# Shaping a nanobody against a GCN5-related N-acetyltransferase

Our target is a GCN5-related N-acetyltransferase from Kangiellaceae: MISLRWRSWNGLSKKELYDLLQLRLAVFCVEQNCPYQDLDGLDKEAMHLLAYEDGKLVGYLRLFESLEHYHGLAAIGRVCTEGSARKKGLAREMMQLALSYSDEHFAKNIKISAQEYLEDFYSSLDFVTVTEPYLEDGIPHIGMIRQYEDNDA

We start from this nanobody, numbered sequentially along its chain: QVQLVESGGGLVQPGGSLRLSCAASGFLIKDAFMTWVRQAPGKGPEWIADIDTRGKINRDDSTKGRFTISRDNAKNTLYLQMTSLKPEDTALYYCTAIHLDPGDPLNYYLYRGPGTQVTVSS

Every structure and binding outcome here is a computational prediction, and none comes from an assay.

## CDR3 and the target's N-terminal strand

Our first candidate changes two neighbouring tyrosines in the binder's CDR3. For Y108F with Y109I, predicted binding is far lower. Phe108 keeps the tyrosine's backbone hydrogen bond to target Leu4 and its packing against Trp6 and Leu97, while Ile109 still rests on target Met1 and Ser3. The binder shifts on the target, but these contacts don't explain the drop, and we can't blame either substitution alone. The start remains our working design.

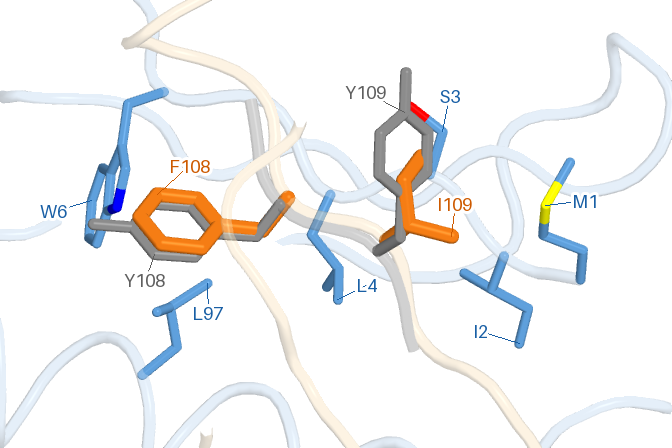
Y108F and Y109I, with old side chains gray, new ones orange, and target residues including Met1, Ser3, Leu4, Trp6 and Leu97 blue. In every panel, a dashed line is a polar contact in that particular model; the discussion ignores those that don't recur across predictions.

If we make I98R and Y108I, also in CDR3, modelled binding is likely to be far poorer. Ile98 lies against target Glu93 and Leu97. Arginine keeps Leu97, forms a salt bridge with Glu93 and hydrogen-bonds to Gln96. Meanwhile, Ile108 holds its backbone bond but trades packing on target Trp6 for Leu4, and binder Lys56 loses its salt bridge to target Asp126. The new polar contacts may not repay those losses, and we keep neither substitution.

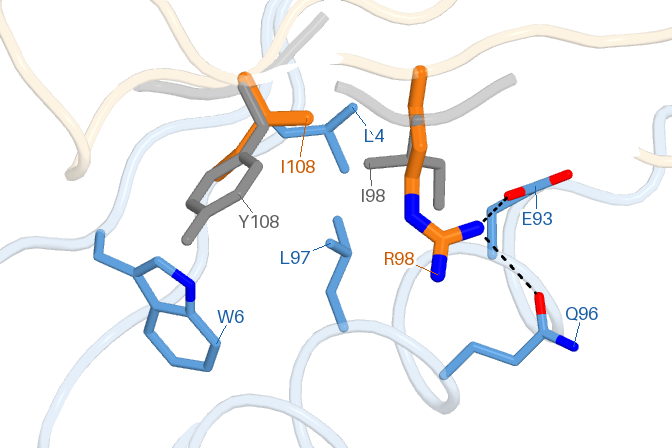
I98R and Y108I among target Leu4, Trp6, Glu93, Gln96 and Leu97.

In the same loop, N107V appears to improve predicted binding. Asparagine only grazes target Leu4, Arg5 and Arg7, and valine only grazes the first two, so the contacts offer little explanation. The binder residues on either side pair their backbones with the target's strand, however, and a compact, beta-branched valine may favor that extended shape. Val107 joins the working design.

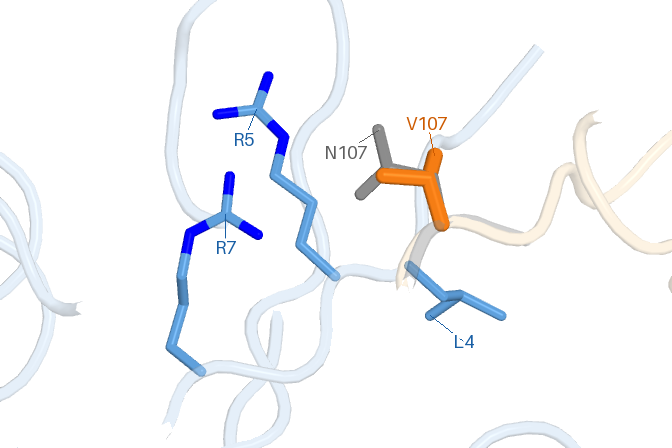
N107V beside target Leu4, Arg5 and Arg7.

## The face formed by CDR1 and CDR2

Now a note on N58T, in CDR2: it leaves predicted affinity about as it is. Asn58 just brushes target Asp126, and threonine finds no lasting partner, so there seems to be little at stake. We stay with asparagine.

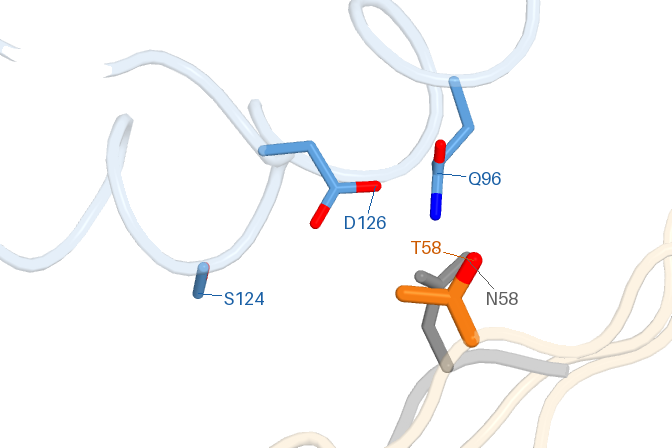
N58T with target Gln96, Ser124 and Asp126.

For T35N, in CDR1, computed binding is higher. Threonine hardly reaches target Glu93, whereas asparagine's amide extends farther and hydrogen-bonds to Gln96 on the same helix. That bond plausibly supplies the gain, though other things move too: binder Lys56 is no longer close to the like charge of target Arg146, and binder Ile98 loses contact with target Leu4. We carry Asn35 forward.

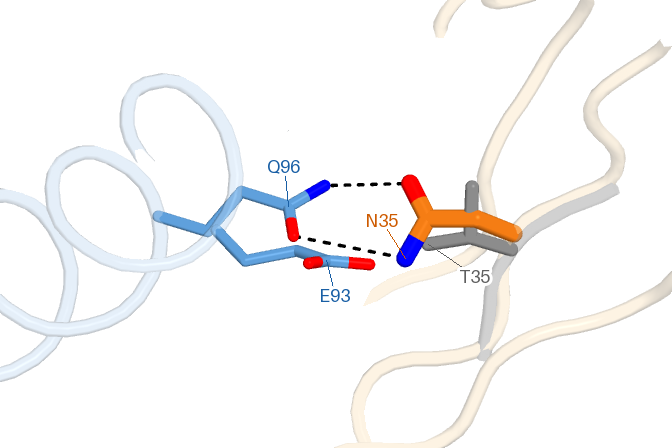
T35N facing target Glu93 and Gln96.

If K56R is made in CDR2, binding is expected to be poorer. In this working design, Lys56 forms a salt bridge with target Glu149. Arginine gives that up and sits near target Arg146, positive against positive. Binder Arg54 gains a salt bridge to target Asp152, apparently too little to compensate, so this candidate is set aside.

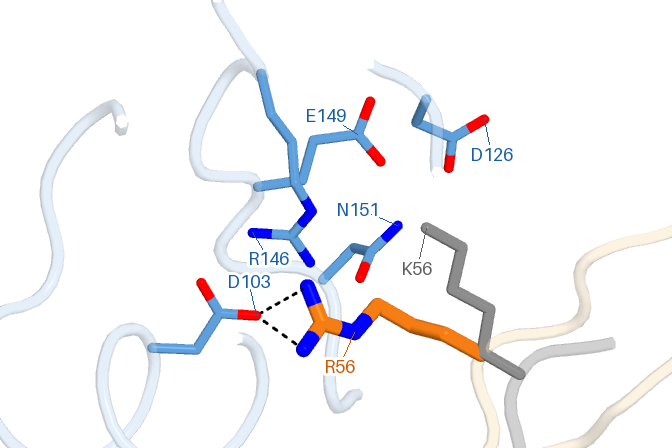
K56R with target Asp103, Asp126, Arg146, Glu149 and Asn151.

## CDR3 from strand to helix

Back in CDR3, L106Y appears to have little effect on predicted binding. Leucine and tyrosine both lie against target Trp6, and both pair with its backbone. That hydrogen bond uses no side-chain atoms, and the larger ring finds no new partner, which may explain the tie. Leu106 stays.

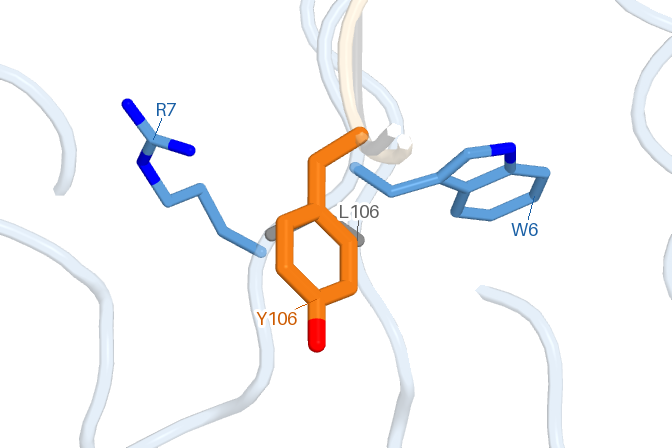
L106Y next to target Trp6 and Arg7.

Next door, note V107F: it greatly weakens predicted affinity. Where valine makes only glancing contact, phenylalanine settles against target Ser3 and Arg5. But binder Tyr108 comes off target Trp6, and binder Lys56 again approaches target Arg146. The bulky ring may win its own contacts by disturbing its neighbour's more valuable one. We keep valine.

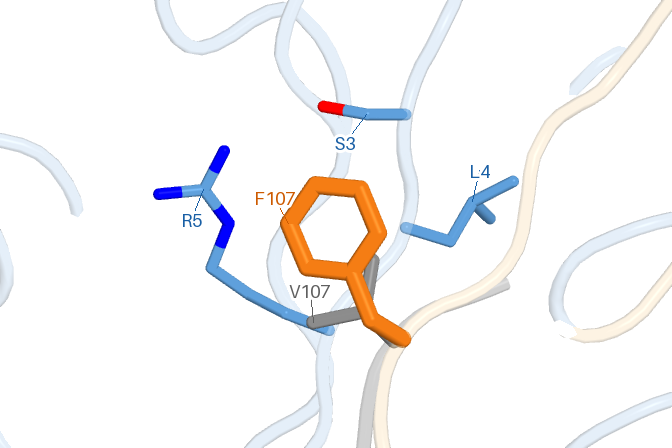
V107F alongside target Ser3, Leu4 and Arg5.

For I98G with Y111N, toward opposite ends of CDR3, predicted binding is far lower. In the working design, Ile98 covers target Glu93 and Leu97, and Tyr111 leans on target Met1. This candidate can't be placed reliably on the target, so we have no new contacts to read. Glycine removes a side chain and loosens the backbone, while asparagine replaces a broad ring with a small amide. Either could hurt, and we take neither.

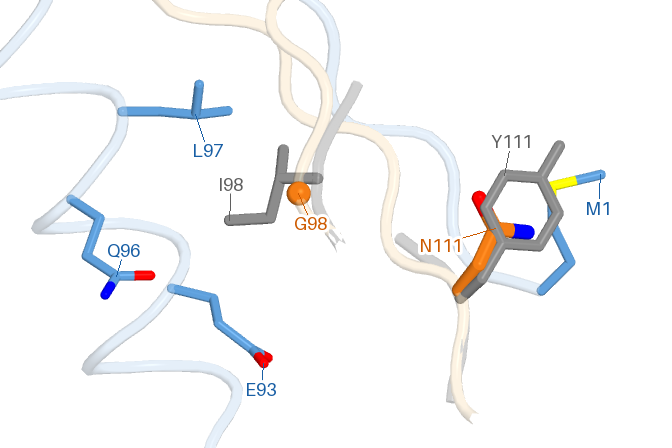
I98G and Y111N laid onto the working design's pose, with target Met1, Glu93, Gln96 and Leu97.

If we make L100R, still in CDR3, modelled binding is likely to be better. Leucine has no consistent contact with the target, but arginine forms a salt bridge with Glu104, farther along the target's helix. A long, positive side chain seems to reach an acidic partner that a hydrophobic one cannot use. Arg100 enters the working design.

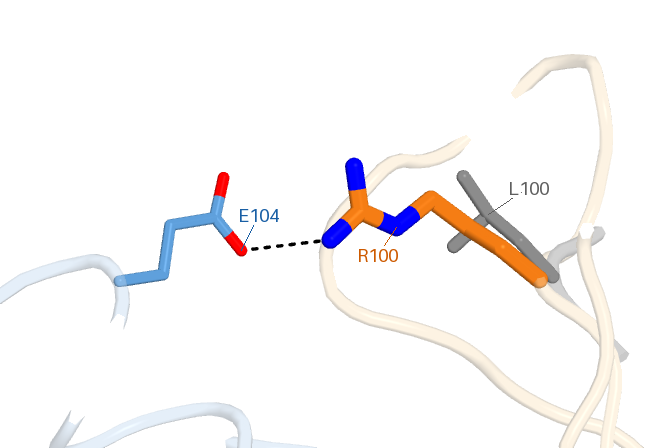
L100R with target Glu104.

## The target's helix and C-terminal tail

Together, F33I in CDR1 and K56R in CDR2 appear to improve predicted binding. Phe33 rests on target Ser100, while isoleucine touches both Ser100 and Gln96. Lys56, at this point, pairs with target Asp126. Arginine bridges to both Asp126 and Glu149, lies along Glu149 and hydrogen-bonds to the backbone of target Gln147. Binder Arg54 also gains packing and a hydrogen bond with target Tyr148.

There are likely costs, with binder Arg56 near target Arg146 and binder Asp52 near target Asp103. And remember that K56R alone fares worse in an earlier background, where it forms no salt bridge. Arginine's value may therefore depend on its surroundings, but we can't divide the credit between these substitutions. Both go forward.

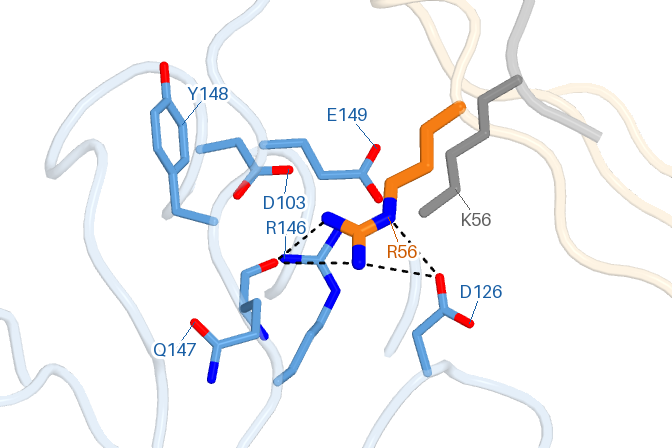
K56R among target Asp103, Asp126, Arg146, Gln147, Tyr148 and Glu149.

A note on R54K, nearby in CDR2: it leaves computed affinity essentially unchanged. Arg54 lies against target Tyr148 and Asn151, with hydrogen bonds to Tyr148 and the backbone of Glu149. Lysine merely skims target Asp103, Tyr148 and Asn151. Perhaps contacts with this tail are worth less than they look, or perhaps keeping the positive charge is enough. We retain Arg54.

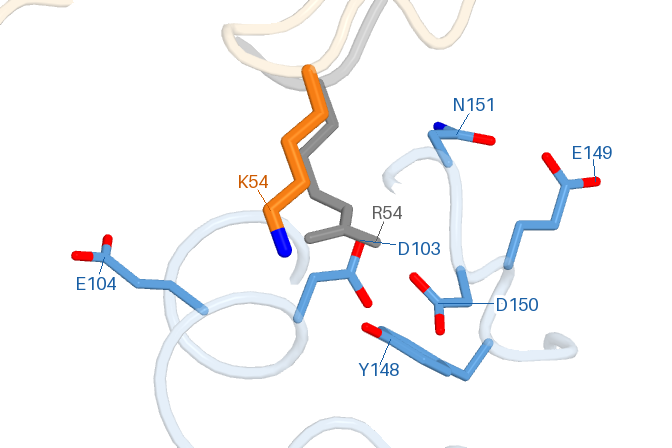
R54K near target Asp103, Glu104 and the stretch from Tyr148 to Asn151.

## CDR1 and the edge of the strand

For I29V, in CDR1, predicted binding is steady. Neither side chain makes sustained contact with the target, so trimming a methyl group plausibly matters little. A backbone hydrogen bond appears between binder Arg54 and target Asn151 without evident benefit, and Ile29 stays.

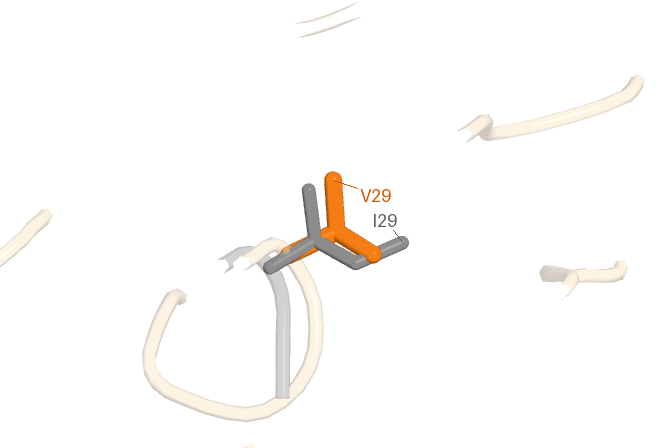
I29V, with no target residue close enough to draw.

If we make N35T, restoring the original CDR1 residue, binding is expected to be comparable. This time threonine hydrogen-bonds to target Gln96 just as asparagine does, something it doesn't manage in the starting design. Both comparisons fit the idea that the bond matters more than which residue supplies it. The working design keeps Asn35.

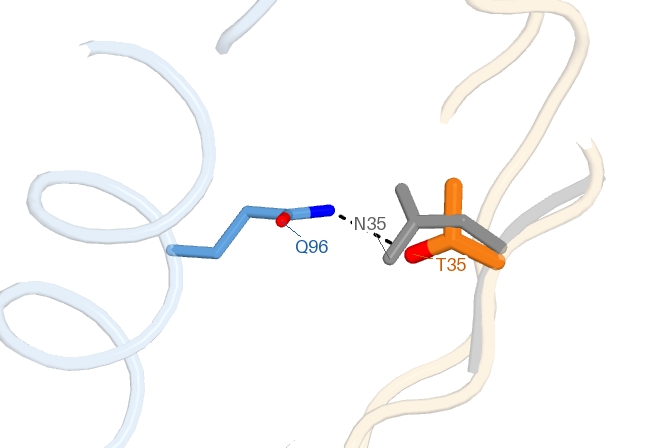
N35T beside target Gln96.

In CDR3, Y109N appears to have no real effect on predicted binding. Tyrosine lies across target Met1 and Ser3, whereas asparagine scarcely meets Ile2 and Ser3. The ring's packing therefore seems dispensable in this background. With nothing gained, we leave Tyr109 in place.

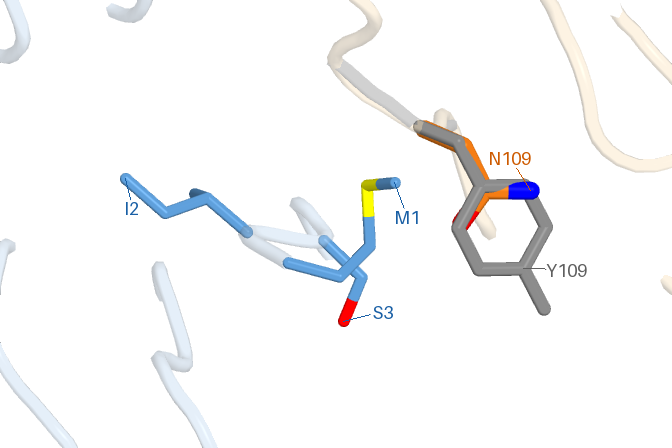
Y109N with target Met1, Ile2 and Ser3.

## The interface as a whole

Our best design overall carries F33I, T35N, K56R, L100R and N107V. It is predicted to bind far better than the start, and its interface is modelled with confidence.

Here is its sequence: QVQLVESGGGLVQPGGSLRLSCAASGFLIKDAIMNWVRQAPGKGPEWIADIDTRGRINRDDSTKGRFTISRDNAKNTLYLQMTSLKPEDTALYYCTAIHRDPGDPLVYYLYRGPGTQVTVSS

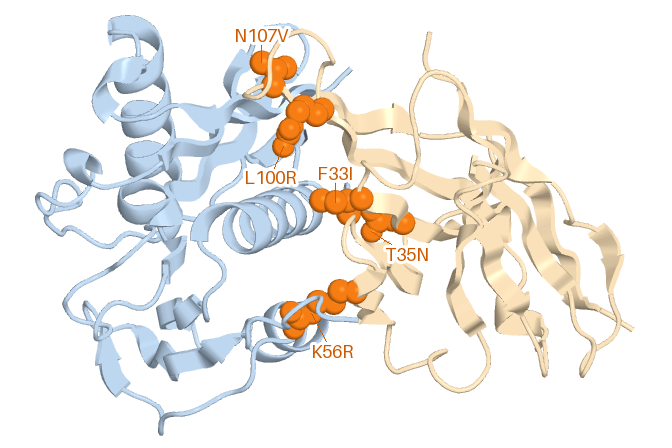
The whole final complex, with the target pale blue, the binder pale orange, and side chains that differ from the start as orange spheres.

So what does this target want? The predictions favor a CDR3 that runs along its N-terminal strand, with binder Leu106, Tyr108 and Leu110 pairing backbone to backbone with target Trp6, Leu4 and Ile2. Position 107 does best with compact valine, while 106 accepts leucine or tyrosine and 109 can do without its ring.

Along the target's helix, they favor hydrophobic packing from binder positions 33 and 98, a small polar side chain at 35 that reaches target Gln96, and arginine at 100 opposite target Glu104. Binder Asp50 also bonds to Gln96, and framework Pro45 and Trp47 add packing, though no candidate tests these. Toward the tail, they favor a positive residue at binder position 56 that can reach target Asp126 or Glu149.

The predictions argue against a bulky ring at binder position 107, and against a positive charge near target Arg146 with no acidic partner. They also counsel care with binder Ile98, Tyr108 and Tyr111: these are only ever changed in paired substitutions, but every such candidate is predicted to bind far worse.